# Redesigning a minibinder for an E. coli adhesin regulator

The target was an adhesin biosynthesis transcription regulatory family protein from Escherichia coli.

Target sequence: MGKVAFDLLIELSSVHGIKIINALHDYLVLGDDREIACERYGAALGRLFRTNQIVSQLASYYGEQERFF

Starting binder: NLEEEEEDEESEDERLLDYFTLKLIKTLLKITRADPKVKPSVLISAAKRVVKRFAEKNGASPSLRRRMRIVATKIANFFIALN

A model of the two together, with the target as the first chain:
Amino acid sequence: MGKVAFDLLIELSSVHGIKIINALHDYLVLGDDREIACERYGAALGRLFRTNQIVSQLASYYGEQERFF
Amino acid sequence: NLEEEEEDEESEDERLLDYFTLKLIKTLLKITRADPKVKPSVLISAAKRVVKRFAEKNGASPSLRRRMRIVATKIANFFIALN
Repeated sequence: MGKVAFDLLIELSSVHGIKIINALHDYLVLGDDREIACERYGAALGRLFRTNQIVSQLASYYGEQERFF
Repeated sequence: NLEEEEEDEESEDERLLDYFTLKLIKTLLKITRADPKVKPSVLISAAKRVVKRFAEKNGASPSLRRRMRIVATKIANFFIALN
């Protein structure tokens, strides 16, 4: 996922919290492992799972996978 | 330390808002996938219904209900714009 698309989806989702947003960025934009990204910022892995579902479902509706990349 | 900072602490309200947002998106996806010509008013009404039902089921505070309504408006408008 590109950084611009990520920033848009975070804004749309109303997901907030700097730790979770940074962990999501490193996971979705940089491709890092979920557990490593969470540990890096002190984010809860359970919350990463929930917030990733939110972002991924919004991205799916936007039709982003092929057109965005 | 006081990690209760609104940025990252998973408060009950943040946890409920996450689950509410998921329920809302799933509901609107189901509607738009079943009928791509669905009217905006149907999406708006469905979003309002999700807020009411979820808030009542979980005993959401007035402040959490306001946040739910804000999220519902943003996400419903997103579905309307793309549908």

All structures and binding effects described here were computed, and none were measured.

## Trial 1

The binder received p.Glu7Gln, p.Arg67Lys, p.Ile75Phe and p.Leu82Glu. On the target, the old residues had respectively touched Gly17, grazed His16, brushed Leu12 and Leu58, and rested on Tyr61 and Tyr62.

The variant ranked lower than the start. Phe75 reached the target's Leu12, Ser13 and Leu58, but Glu82 lost Tyr62. A charge may have suited that aromatic patch poorly.

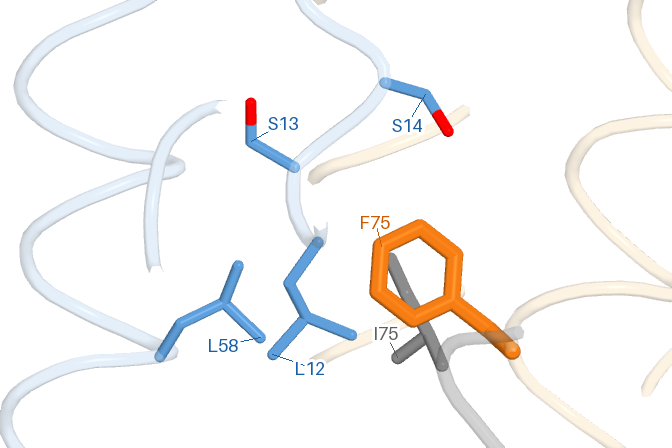
Binder p.Ile75Phe by target Leu12, Ser13 and Leu58, with the old side chain gray, the new one orange and target residues blue. These views use one predicted model apiece and draw its polar contacts as dashes; some don't hold up in repeat predictions, and the text doesn't count them.

## Trial 2

Next came p.Glu10Asp, p.Glu56Lys and p.Arg69Leu. Only Glu10 had reached the target, grazing Ala44 and Arg47.

Computed binding was essentially unchanged, so the start stayed. Asp10 leaned on the target's Ala44 and formed a salt bridge with Arg50, without a net gain for the set.

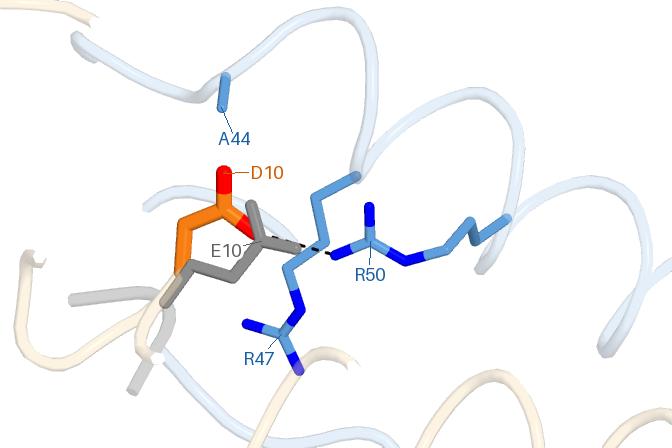
Binder p.Glu10Asp near target Ala44, Arg47 and Arg50.

## Trial 3

This trial combined p.Glu10Trp, p.Tyr19Trp, p.Lys74Tyr and p.Phe79Tyr. Tyr19 had lain against the target's Arg50, Lys74 had bonded to its Glu11 and Ser14, and Phe79 had met its Tyr61.

The variant was a far poorer predicted binder. No reliable pose emerged, leaving the cause open.

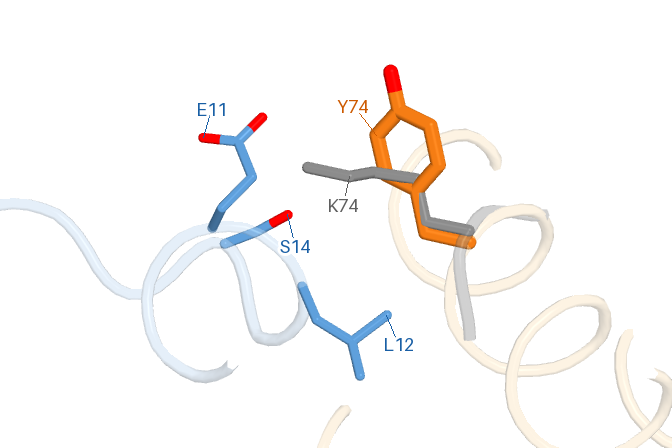
Binder p.Lys74Tyr, overlaid on the earlier pose, near target Glu11, Leu12 and Ser14.

## Trial 4

The substitutions were p.Ile25Leu, p.Phe79Lys and p.Leu82Ile. Ile25 had covered the target's Ile54, Gln57 and Leu58, while the other two shared its Tyr61.

Computed binding went down. Leu25 traded the target's Ile54 for Tyr61, Lys79 lost a backbone hydrogen bond, and Ile82 left the tyrosines. The nonpolar packing had probably loosened.

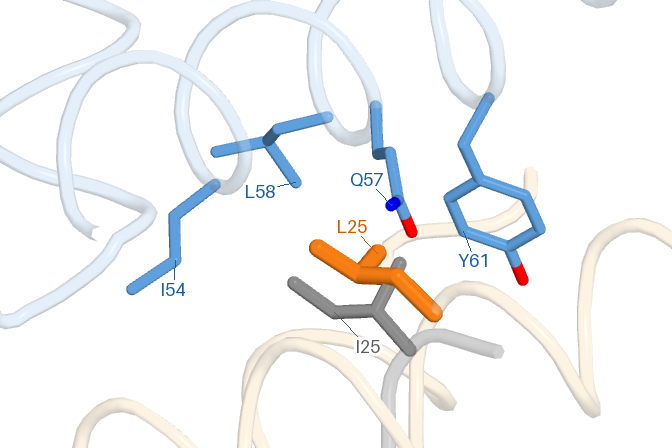
Binder p.Ile25Leu among target Ile54, Gln57, Leu58 and Tyr61.

## Trial 5

Here p.Asp18Gln joined p.Tyr19Trp and p.Lys74Arg. Asp18, on the binder's second helix, had formed salt bridges with the target's Arg47 and Arg50.

The set was predicted to destabilize the complex. Gln18 hydrogen-bonded to the target's Arg50 and Thr51, while Arg74 only packed against Leu12. Neutral glutamine cannot offset arginine's charge, which may have mattered.

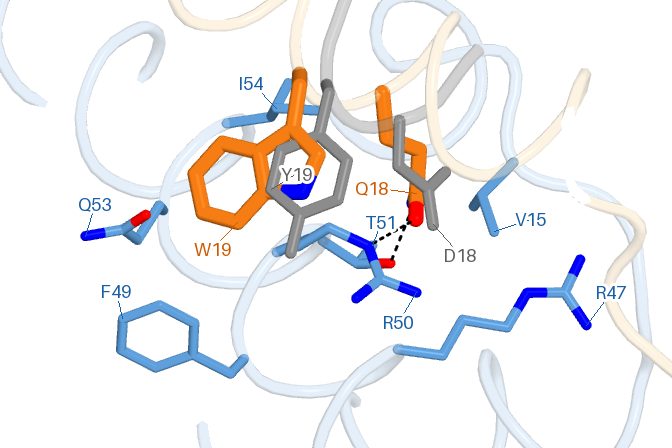
Binder p.Asp18Gln and p.Tyr19Trp around target Arg47, Arg50 and Thr51.

## Trial 6

Near the binder's N-terminus came p.Glu6Leu, p.Asp8Asn and p.Glu10Lys. Of the old residues, only Glu10 had even brushed the target.

This variant ranked much lower, and none of the new residues made lasting contact. Stripping negative charge near the target's arginines may have weakened longer-range attraction.

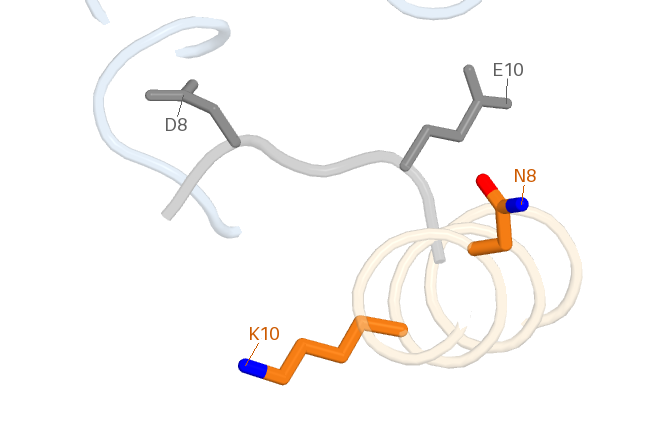
Binder p.Glu10Lys and p.Asp8Asn, with the old binder overlaid on the new pose and no target residue near enough to draw.

## Trial 7

The binder took p.Arg15Glu, p.Thr32Phe, p.Phe78Ile and p.Leu82Lys. Arg15 had touched the target's Arg50, and Thr32 had skimmed its Tyr61. Phe78 had spanned its Leu12, Leu58, Tyr61 and Tyr62, sharing the tyrosines with Leu82.

The result was a poorer predicted binder. Phe32 settled on the target's Tyr61, but Ile78 lost Leu58 and Lys82 moved to Gln65, perhaps leaving the tyrosines less covered.

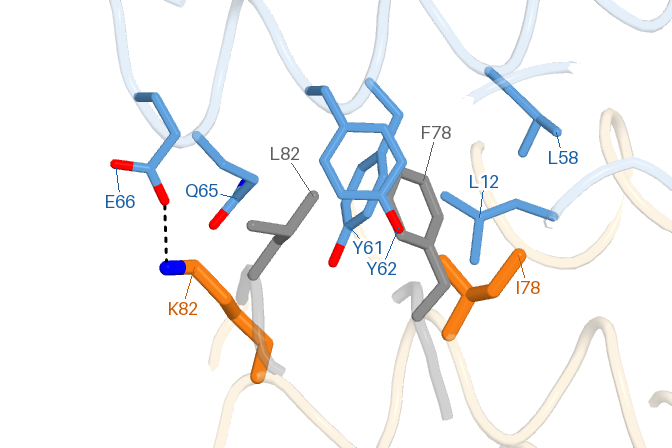
Binder p.Phe78Ile and p.Leu82Lys by target Leu12, Tyr61, Tyr62 and Gln65.

## Trial 8

This variant carried p.Glu10Asp, p.Glu14Gln, p.Leu22Ile and p.Lys52Ala. Glu14 had touched the target's His16 and paired with its Arg47, and Leu22 had sat on its Gln53 and Ile54. Lys52 had made no lasting contact.

It ranked higher and became the best design so far. Asp10 again paired with the target's Arg50, Gln14 lay against Arg47, and Ile22 extended its packing to Arg50. Closer fitting around Arg50 may have helped, though no substitution was tested alone.

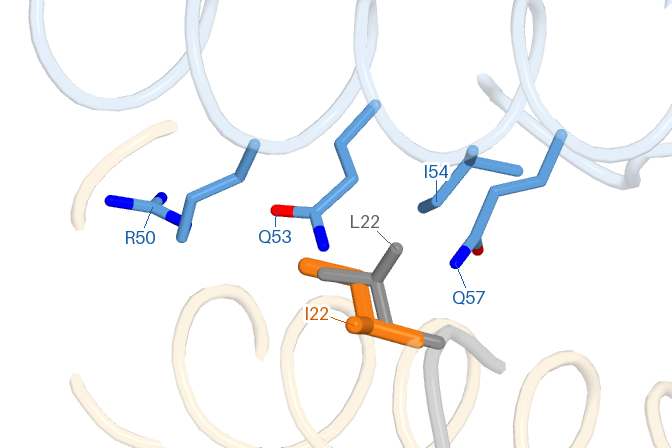
Binder p.Leu22Ile against target Arg50, Gln53 and Ile54.

## Trial 9

That design received p.Arg15Glu, p.Asp18Gly and p.Phe78Leu. Arg15 and Asp18 had both engaged the target's Arg50, while Phe78 had sat on its nonpolar patch.

Computed binding fell sharply, with no dependable pose. Glycine both removes Asp18's charge and tends to weaken helices, so it was a plausible contributor.

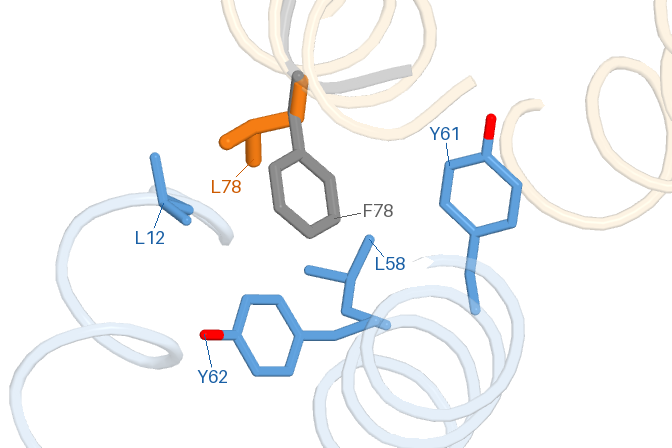
Binder p.Phe78Leu, overlaid on the earlier pose, near target Leu12, Leu58, Tyr61 and Tyr62.

## Trial 10

The next set was p.Glu6Ala, p.Ile22Val, p.Arg33Trp and p.Lys74Tyr. Glu6 and Arg33 had formed salt bridges with the target's Lys19 and Glu64, respectively. Ile22 had packed around its Ile54, and Lys74 had bonded to its Glu11 backbone.

The variant ranked far lower and could not be placed reliably. The lost charge pairs or the recurring Tyr74 might have been responsible.

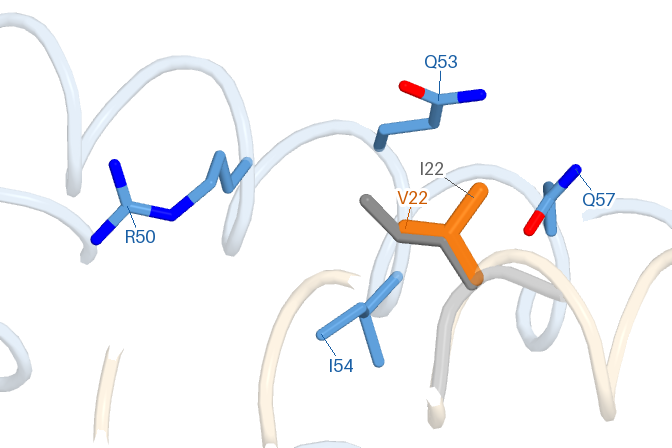
Binder p.Ile22Val, overlaid on the earlier pose, by target Arg50, Gln53 and Ile54.

## Trial 11

This trial brought p.Glu5Asp, p.Glu7Ile, p.Asp18Tyr and p.Lys26Leu. Among the old residues, only Asp18 had been firmly engaged, with the target's Arg47 and Arg50.

The set was predicted to destabilize the complex greatly, and its pose was uncertain. Losing the acid at binder position 18 was again a suspect.

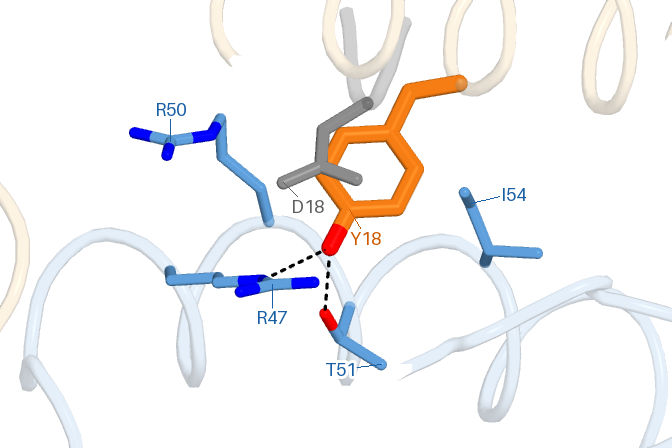
Binder p.Asp18Tyr near target Arg47 and Arg50.

## Trial 12

The substitutions were p.Arg15Val, p.Tyr19Asn, p.Leu29Met and p.Lys74His. Arg15 and Tyr19 had rested on the target's Arg50, Leu29 had met its Tyr61, and Lys74 had hydrogen-bonded to its Glu11 backbone.

Computed binding went up, making this the best design so far. His74 bonded to the backbone of the target's Glu11 and Leu12 and packed against Leu12. Met29 kept the Tyr61 contact, while Asn19 barely reached Arg50. Val15 stayed on Arg50 without a like charge, possibly easing repulsion.

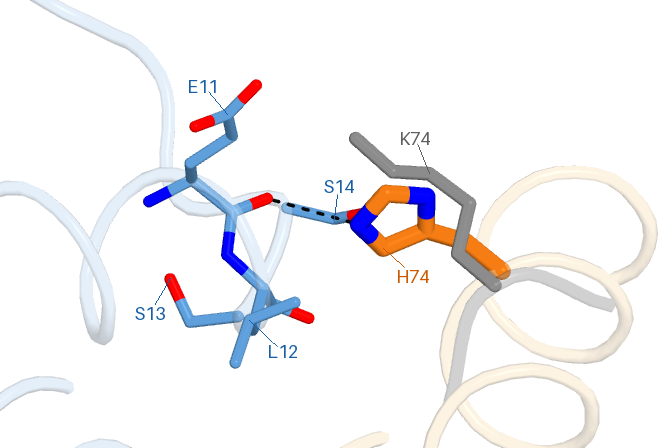
Binder p.Lys74His beside target Glu11, Leu12 and Ser14.

## Trial 13

Onto that design went p.Asp18Asn, p.Lys26Tyr, p.Phe79Tyr and p.Leu82Val. Asp18 had held the target's arginines, Lys26 had grazed its Gln53 and Gln57, and Phe79 and Leu82 had covered its Tyr61.

A much poorer predicted binder resulted, without a trustworthy pose. Asparagine has roughly aspartate's shape, hinting that charge mattered, although the other substitutions clouded that reading.

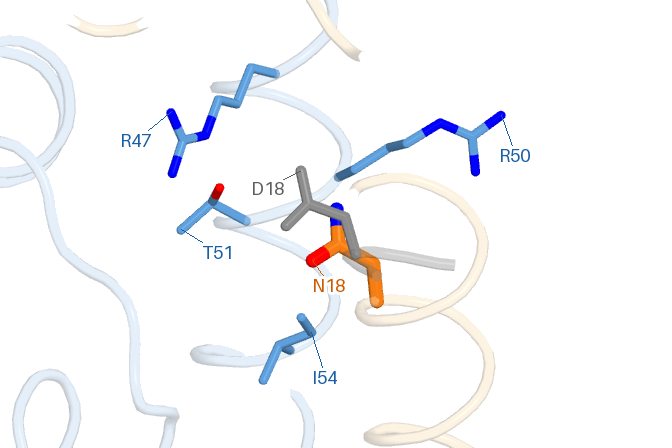
Binder p.Asp18Asn near target Arg47 and Arg50.

## Trial 14

This variant combined p.Glu7Tyr, p.Ile25Leu and p.Phe78Tyr. Glu7 had met the target's His16 and Arg47, Ile25 its Ile54, Gln57 and Leu58, and Phe78 its Leu12 and Leu58.

It ranked lower. Tyr7 made no lasting contact, Leu25 lost the target's Gln57, and Tyr78 lost its Leu58. Binder Asp8 also let go of the target's Gly17, Ile18 and Lys19, suggesting that the first helix had loosened.

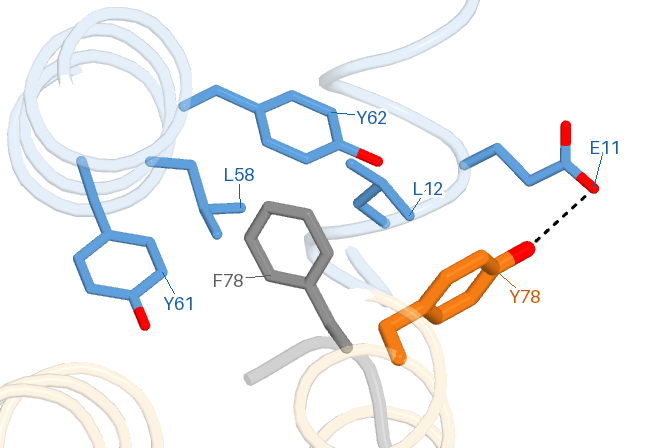
Binder p.Phe78Tyr near target Leu12, Leu58 and Tyr61.

## Trial 15

Next were p.Glu7Ile, p.Asp10Gly and p.Ile75Leu. Glu7 and Asp10 had engaged the target's Arg47 and Arg50, respectively, and Ile75 had touched its Ser13.

Computed binding dropped. Ile7 and Gly10 had no steady partners, Leu75 only skimmed the target, and binder Asp8 detached again. The acidic stretch had probably served as an anchor.

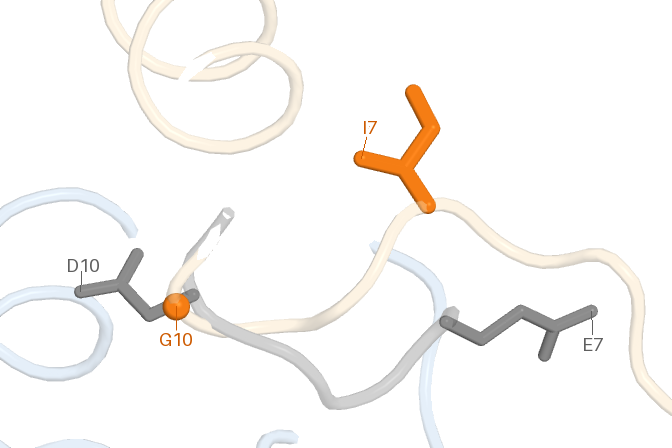
Binder p.Glu7Ile and p.Asp10Gly, with the old binder overlaid on the new pose and no target residue within drawing range.

## Trial 16

The binder received p.Glu12Pro, p.Thr73Ser and p.Phe78Val. Only Phe78 had held steady contacts, with the target's Leu12 and Leu58.

The set was predicted to stabilize the complex and became the best design so far. Val78 kept only the target's Leu12, and Pro12 and Ser73 stayed off the interface, so contacts did not explain the gain.

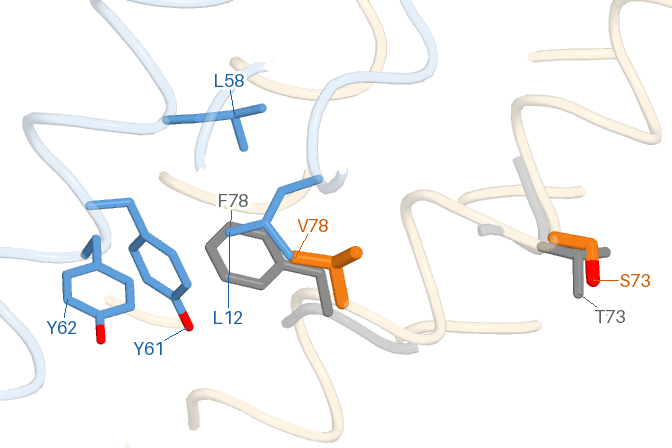
Binder p.Phe78Val and p.Thr73Ser, with target Leu12, Leu58, Tyr61 and Tyr62.

## Trial 17

This trial made p.Asp10Lys, p.Ile22Met, p.Phe79Leu and p.Asn83Gly. Asp10 and Ile22 had engaged the target's Arg50, while Phe79 and, faintly, Asn83 had touched its Tyr61.

The variant ranked much lower and had no reliable pose. Lysine in place of an acid could have repelled the target's Arg50, echoing trial 6.

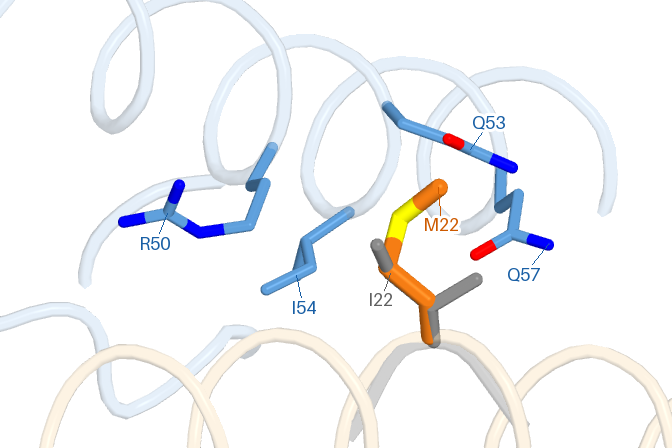
Binder p.Ile22Met, overlaid on the earlier pose, near target Arg50, Gln53 and Ile54.

## The best design

The design from trial 16, which carried the substitutions of trials 8, 12 and 16, was the best overall. It ranked far higher than the start and had a confidently predicted interface.

Final binder: NLEEEEEDEDSPDQVLLDNFTIKLIKTLMKITRADPKVKPSVLISAAKRVVARFAEKNGASPSLRRRMRIVASHIANVFIALN

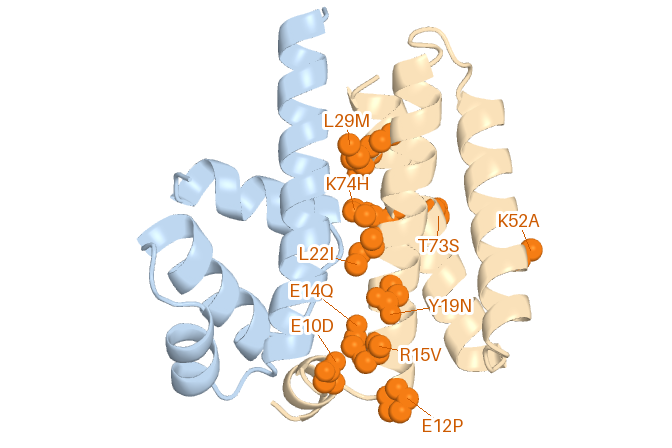
The final complex, with the target pale blue, the binder pale orange and changed side chains as orange spheres.

## What this target wants

Substitutions always came in groups, so these preferences remain inferences.

The predictions favored acids facing the target's Arg47 and Arg50, especially binder Asp18 and Asp10. Every variant that replaced Asp18, or put a nonacidic residue at position 10, ranked lower. Binder Glu7 and Asp8 added backbone hydrogen bonds, and Arg33 paired with the target's Glu64.

Along the target's helix from Ile54 to Tyr62, the predictions favored nonpolar side chains: binder Ile22, Ile25, Met29, Phe79 and Leu82. Near the target's Glu11 and Leu12, the best design used histidine at binder position 74 and valine at 78, although the other replacements for Phe78 all appeared in poorer predicted binders.

The predictions argued against lysine at binder position 10, leucine at 25, tyrosine at 74, and charged residues at 79 or 82.